Substitutions in a nanobody directed at co-chaperonin GroES

A glutamate on a strand, just beyond two consecutive loop glycines, distinguished the site examined on the bacterial co-chaperonin GroES. All structures and effects on binding described here were computed, and none was measured in a laboratory.

Target sequence: MAKKKEKKIRPIGDKILVKRMVAEEKTQGGIIIPDSSQEKPLEGEVVSVGNGRSDNKGNVTPLTLKKGDKILFSKYGGNELSVGGEDLMIMEETDVLAIIG

Starting nanobody (VHH): EVQLVESGGGVVQPGGSLRLSCAASGFRLRRHTMYWYRQAAGIERELIAYISFLGRLYYVDSVKGRFTISRDNSENTMYLQMNSLRAEDTGLYYCARSVLDDGDGFTFSEDNFHWGQGTLVTVSS

Co-folded model of the target and the binder:
């Protein structure tokens, strides 16, 4: 029997899959971002988005976020996920605070 | 284009040390999980270590405490320090980078990795 060599993860519904960005990438222009607390928002990139929110009648409202969006999100939002060493997070669109740039 | 070039392999006595390098081009190494694999003759490649883009480390049990993976983001290079080498460590050592999913989700598949050409490590008495 051939063995599957791959794992696929797709967010469902109103969830998004996010790859966190390196927290220590601070400046290339010489400006130092203060690290005054462990509570500051995290940065990430949207890897994939779910199909949208379904209601009881099958209506689907698409998500606003899309693959490639760079975001700020609450460090308490979502769940950490590791797939083959890849560090990802799965969260709801409402856990996102802002789209960056 | 993405390229990975391993170096630092050679012949070493049991108990000796080697430091392997994996020089990356075409991408920033710090933004990806980077892997070390090895392949002994007649055996499938086996994962031996990785460093996630957040710095989380993994080692297979047979190399824990002897091998240390690290990276230098300014040089865009990953390293594998191998100490207390044994004959069973003989093989072709590859570095690899995962490929992020470009479809509807995230797919982890070693078949789609970017692979180096490998560097040979021979541990002989």
């Amino acid at each position: 029997m051939a063995k599957k060599k791959e794992k696929k993860i797709r967010p469902i519904g109103d969830k998004i899959l996010v790859k966190r960005m390196v927290a220590e990438e601070k400046t290339q222009g010489g400006i130092i971002i203060p690290d005054s607390s462990q509570e500051k928002p995290l940065e990430g990139e949207v890897v994939s988005v779910g199909n949208g929110r379904s209601d009881n009648k099958g209506n689907v409202t698409p998500l606003t976020l899309k693959k490639g969006d760079k975001i700020l999100f609450s460090k308490y939002g979502g769940n950490e996920l590791s797939v083959g060493g890849e560090d990802l997070m799965i969260m709801e669109e409402t856990d996102v605070l802002a789209i960056i740039g | 284009e993405v390229q990975l070039v391993e170096s630092g392999g050679g012949v070493v006595q049991p108990g000796g040390s080697l430091r392997l390098s994996c020089a990356a081009s075409g991408f920033r190494l710090r933004r990806h999980t980077m892997y070390w694999y090895r392949q002994a003759a007649g055996i499938e490649r086996e994962l031996i270590a990785y460093i996630s883009f957040l710095g989380r480390l993994y080692y297979v049990d047979s190399v824990k405490g002897r091998f240390t993976i690290s990276r230098d983001n300014s040089e865009n290079t990953m390293y594998l320090q191998m100490n207390s080498l044994r004959a069973e460590d003989t093989g072709l050592y590859y570095c690899a980078r995962s490929v992020l999913d470009d479809g509807d989700g995230f797919t982890f598949s070693e078949d789609n990795f970017h692979w180096g050409q490998g560097t040979l490590v021979t541990v002989s008495s």

Residues were numbered sequentially along each chain, without an antibody numbering scheme. Each mutant carried one substitution in the reference, meaning the best design up to that point, and was compared with it.

1. Y50Q replaced a CDR2 tyrosine whose contacts were unknown, since the starting nanobody could not be placed reliably on GroES. The mutant underperformed in silico and was dropped. Its placement was also uncertain, so no contact explained the decline.

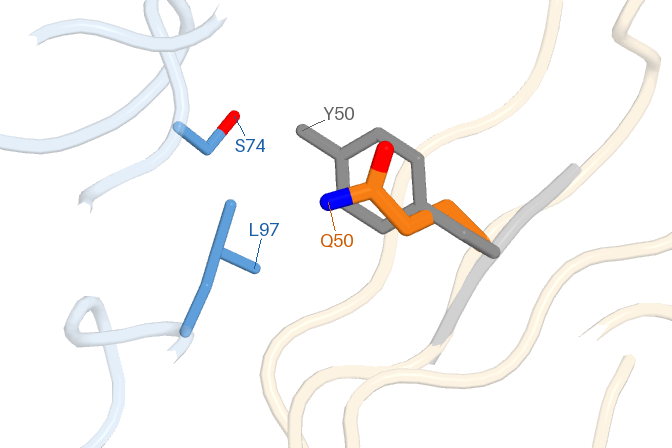
Y50Q near target S74 and L97, with the old binder overlaid on the new pose, the old side chain gray, the new one orange and target residues blue. These views use one predicted model apiece and draw its polar contacts as dashes; the description keeps to bonds found in a majority of the models.

2. F106H exchanged a CDR3 phenylalanine, likewise without assignable partners, for a more polar ring. It underperformed the reference in silico. No dependable binding geometry emerged to show why.

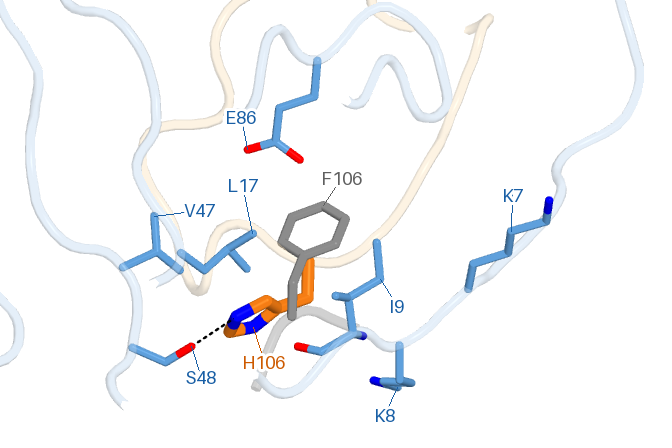
F106H with target residues including I9, L17, V47 and E86.

3. D101Y put an aromatic ring in place of a CDR3 aspartate whose contacts were also unresolved. Mutant and reference ranked about equally, and the aspartate stayed. The nanobody's position remained in doubt.

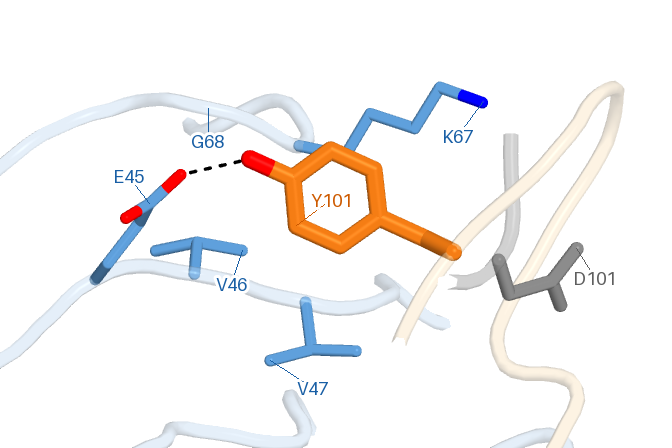
D101Y beside target E45, V47 and K67.

4. F53V shortened a CDR2 side chain with no established partners. This mutant outperformed the starting design in silico and became the reference. The complex could now be modelled with confidence, with V53 resting against target M21. The phenylalanine may have been too bulky for this arrangement.

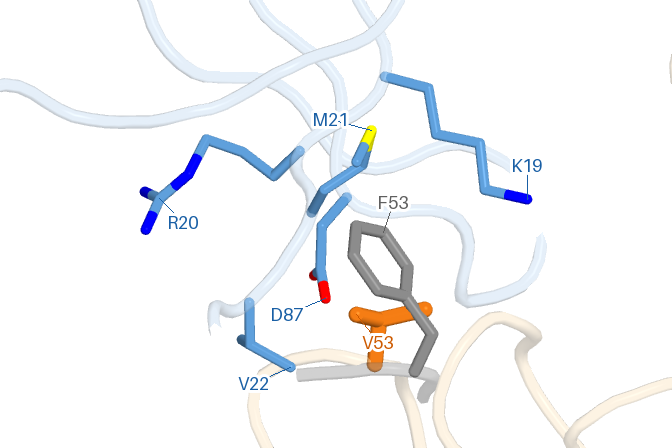
F53V among target K19, R20, M21, V22 and D87.

5. H32D altered a CDR1 histidine that grazed target K19. The ranking hardly moved, and histidine was retained. D32 formed a salt bridge with K19, while binder D101 and D104 gained polar contacts with target K67 and R10. Lost packing of binder L100 against target E86, and of binder F106 against target I9, may have offset these gains.

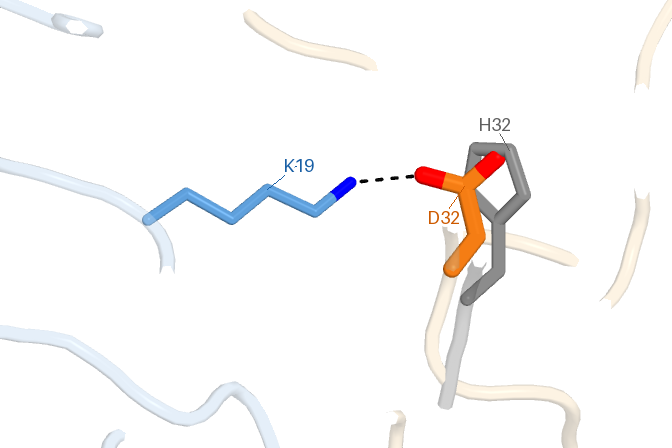
H32D next to target K19.

6. G105D added a side chain to a CDR3 glycine that lightly brushed target I9, R10 and S48. It outperformed the reference in silico and was carried forward. D105 lay against R10, and the backbone of binder D104 gained a hydrogen bond to S48, although binder R30 lost its packing with target E24. An acidic group plausibly suited the nearby arginine, and replacing glycine may have stiffened the loop.

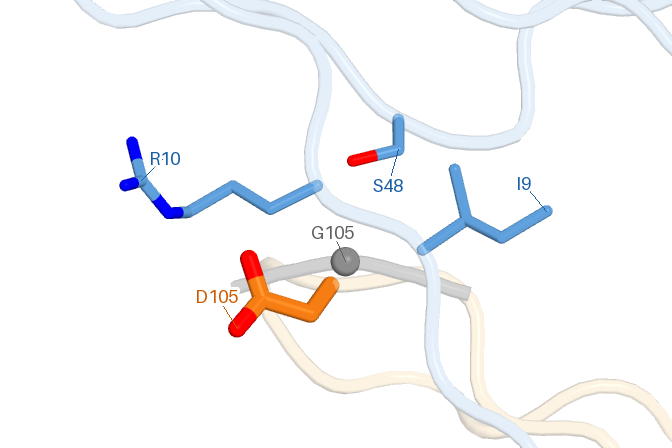
G105D with target I9, R10 and S48.

7. L100G removed a CDR3 side chain that leaned on target E86. The mutant underperformed in silico. Glycine made no persistent contact, and the losses elsewhere included the salt bridge from binder R30 to target E24. The leucine probably filled space that helped seat the loop.

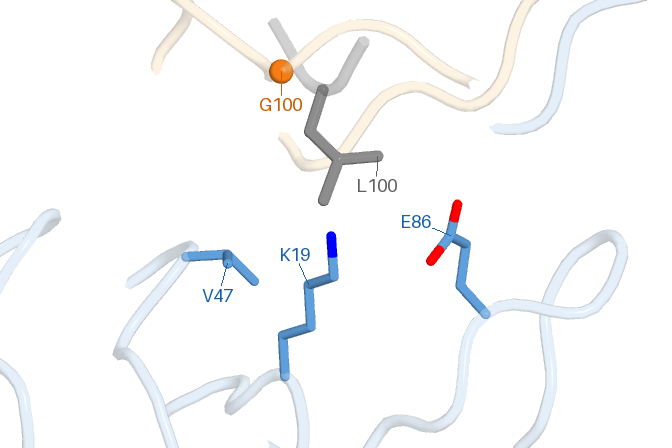
L100G facing target K19, V47 and E86.

8. L54Y enlarged a CDR2 leucine that lay against target R20 and D87 and hydrogen-bonded to D87 through its backbone. In silico, it underperformed by a wide margin. Y54 contacted target R20, V22 and D87 and hydrogen-bonded to the backbone of R20 and M21, but binder Y50 and V53 lost their packing with target G84 and M21. Accommodating the ring seemed to displace its neighbours.

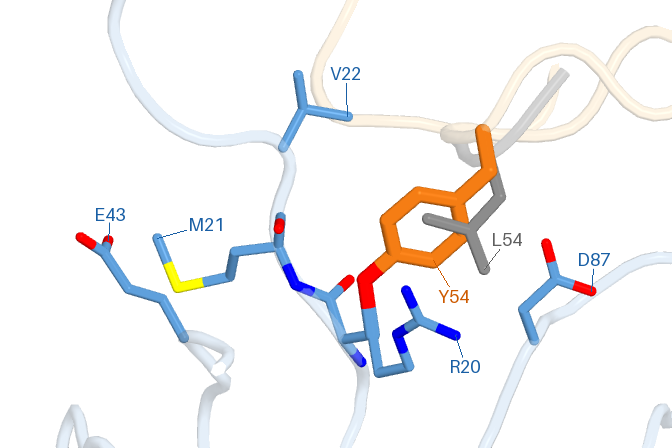
L54Y among target R20, M21, V22 and D87.

9. V53N introduced an amide where the CDR2 valine touched target M21 and made a backbone hydrogen bond to target D87. The result was roughly a tie, so valine remained. N53 packed against target K19 and D87 and hydrogen-bonded to the backbone of R20 and D87, while binder L54 lost its bond to D87. Modest size apparently mattered more than polarity here.

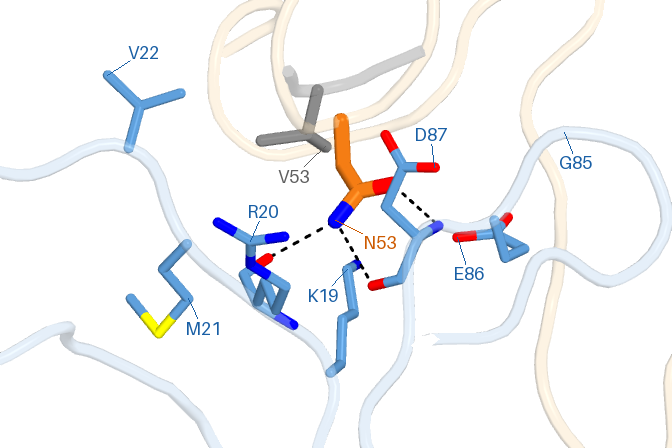
V53N with target K19, R20, M21 and D87.

10. Y50W widened the CDR2 ring that now covered target G84 and G85. The mutant ran about level with the reference and was not adopted. W50 kept only the G85 contact, suggesting that either flat ring could rest on this glycine loop.

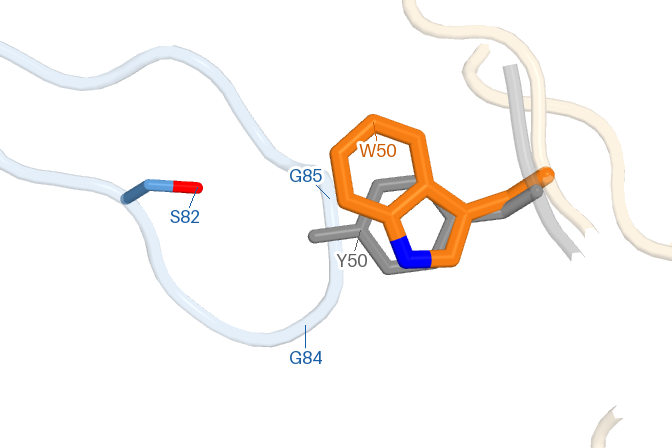
Y50W beside target S82, G84 and G85.

11. L100I moved the branch point of the CDR3 leucine that contacted target E86. No clear difference resulted, and leucine was kept. I100 touched target K19 and V47 as well as E86, so a similarly sized aliphatic group appeared to serve equally well.

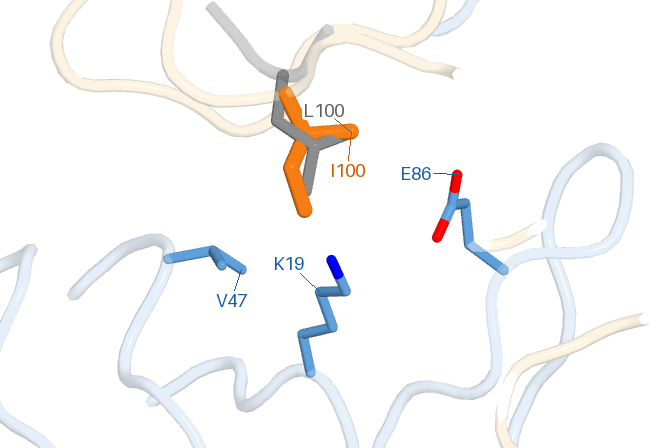
L100I with target K19, V47 and E86.

12. L54G stripped away the CDR2 side chain lying on target R20 and D87. This mutant underperformed severely in silico. Only a glancing contact with D87 survived, and the loss of packing, perhaps with added loop flexibility, was the likely cause.

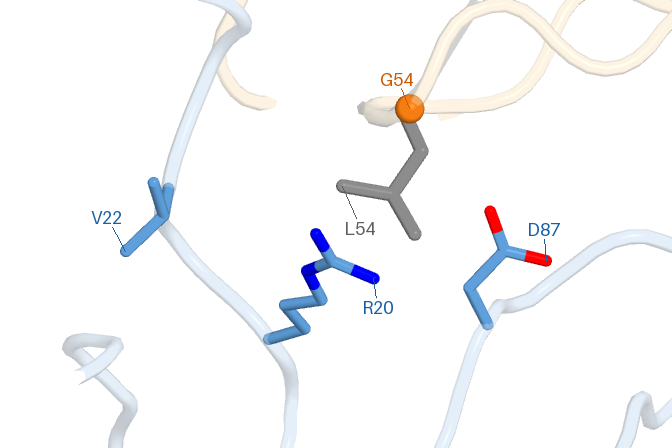
L54G near target R20, V22 and D87.

13. L100R placed a positive charge where the CDR3 leucine met target E86. It underperformed the reference in silico. R100 formed a salt bridge with target E45, while the backbone of binder R31 lost its hydrogen bond to target K19. The ion pair apparently could not replace compact nonpolar packing.

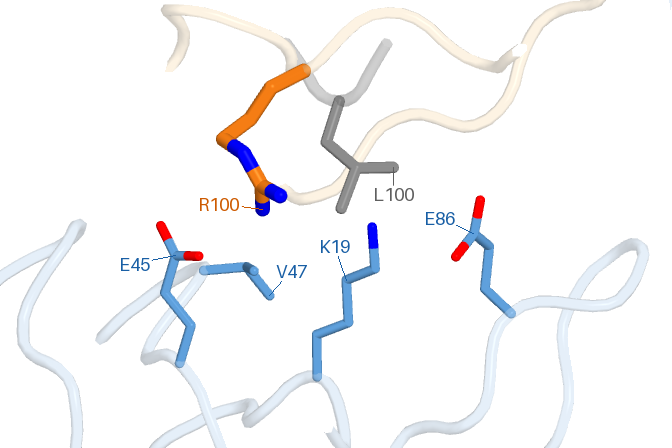
L100R among target K19, E45, V47 and E86.

14. L54F substituted a phenyl ring for the CDR2 leucine's branched tip against target R20 and D87. The mutant underperformed in silico, though less than the tyrosine and glycine versions. F54 contacted target R20, M21, V22 and D87 but lacked the backbone hydrogen bond to D87. Together, the three mutants suggested a need for a side chain of leucine's size and shape.

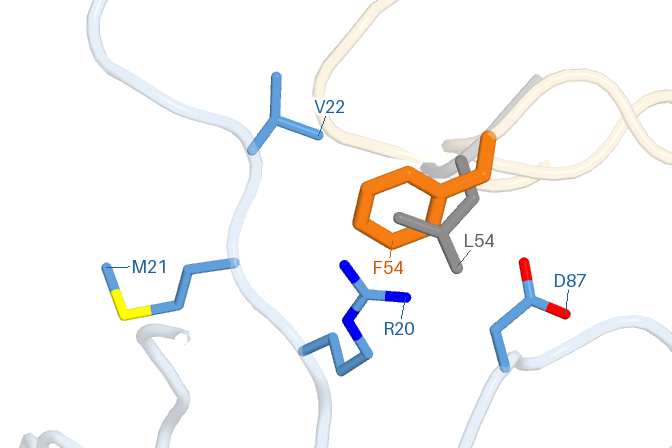
L54F with target R20, M21, V22 and D87.

15. Y35G removed a CDR1 tyrosine that hydrogen-bonded to target E86 and the backbone of target G84. It underperformed heavily in silico. G35 had no stable partner, and binder Y50 and F108 lost their packing with G84 and E86, respectively, although binder R56 gained a hydrogen bond to the backbone of target G85. The tyrosine probably both anchored this loop and supported nearby aromatic residues.

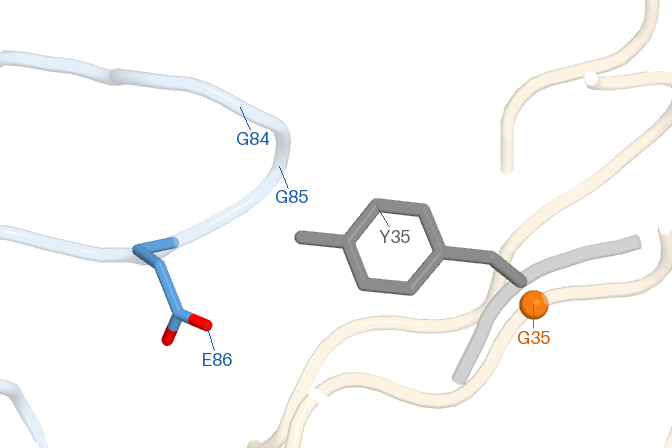
Y35G opposite target G84, G85 and E86.

16. S98L gave a larger, nonpolar side chain to a CDR3 position whose serine hydrogen-bonded to target E86. The mutant outperformed the reference in silico and replaced it. L98 packed against E86, while binder Y35 shifted its hydrogen bond from the backbone of target G84 to that of G85 and settled against G85. Closer filling around the glutamate may have outweighed the lost serine bond and the lost contact between binder F106 and target I9.

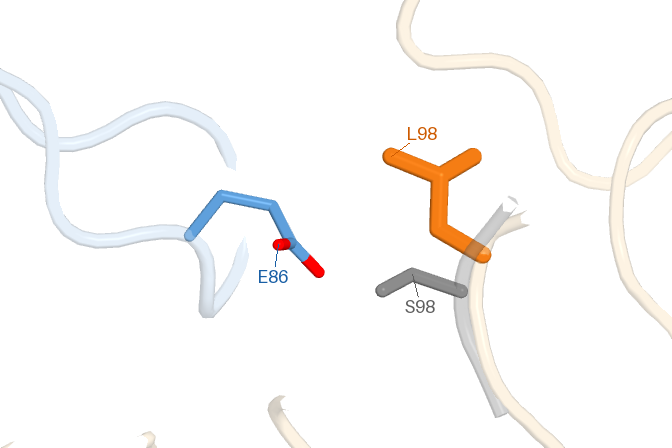
S98L beside target E86.

The best design overall, F53V+G105D+S98L, far outperformed the starting nanobody in silico and had a confidently predicted interface.

Final sequence: EVQLVESGGGVVQPGGSLRLSCAASGFRLRRHTMYWYRQAAGIERELIAYISVLGRLYYVDSVKGRFTISRDNSENTMYLQMNSLRAEDTGLYYCARLVLDDGDDFTFSEDNFHWGQGTLVTVSS

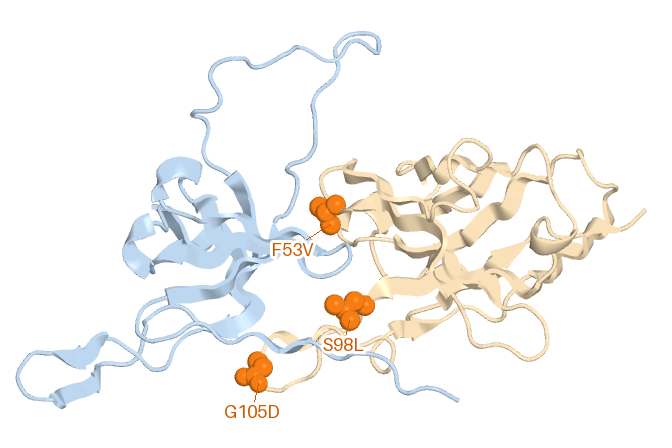
The final complex, with GroES pale blue, the nanobody pale orange and the side chains of F53V+G105D+S98L as orange spheres.

The predictions favored a binder that enclosed target G84 through D87. Binder Y35 supplied hydrogen bonds, an aromatic residue at position 50 covered the glycine loop, and L98 packed against target E86. In CDR2, they favored a modest side chain at position 53, valine or asparagine, and leucine at position 54 against target R20 and D87. In CDR3, they favored leucine or isoleucine at position 100 and aspartate at position 105 beside target R10. In the final model, binder F106 also occupied a largely hydrophobic patch including target L17, V47, V83 and L88, and the backbones of binder F106 and F108 paired with those of target I9 and K7.

The binder substitutions to avoid, by these predictions, were glycine at 35, 54 or 100, phenylalanine at 53, phenylalanine or tyrosine at 54, and arginine at 100. Glutamine at 50 and histidine at 106 were also disfavored, though both were tried only in the poorly placed starting design.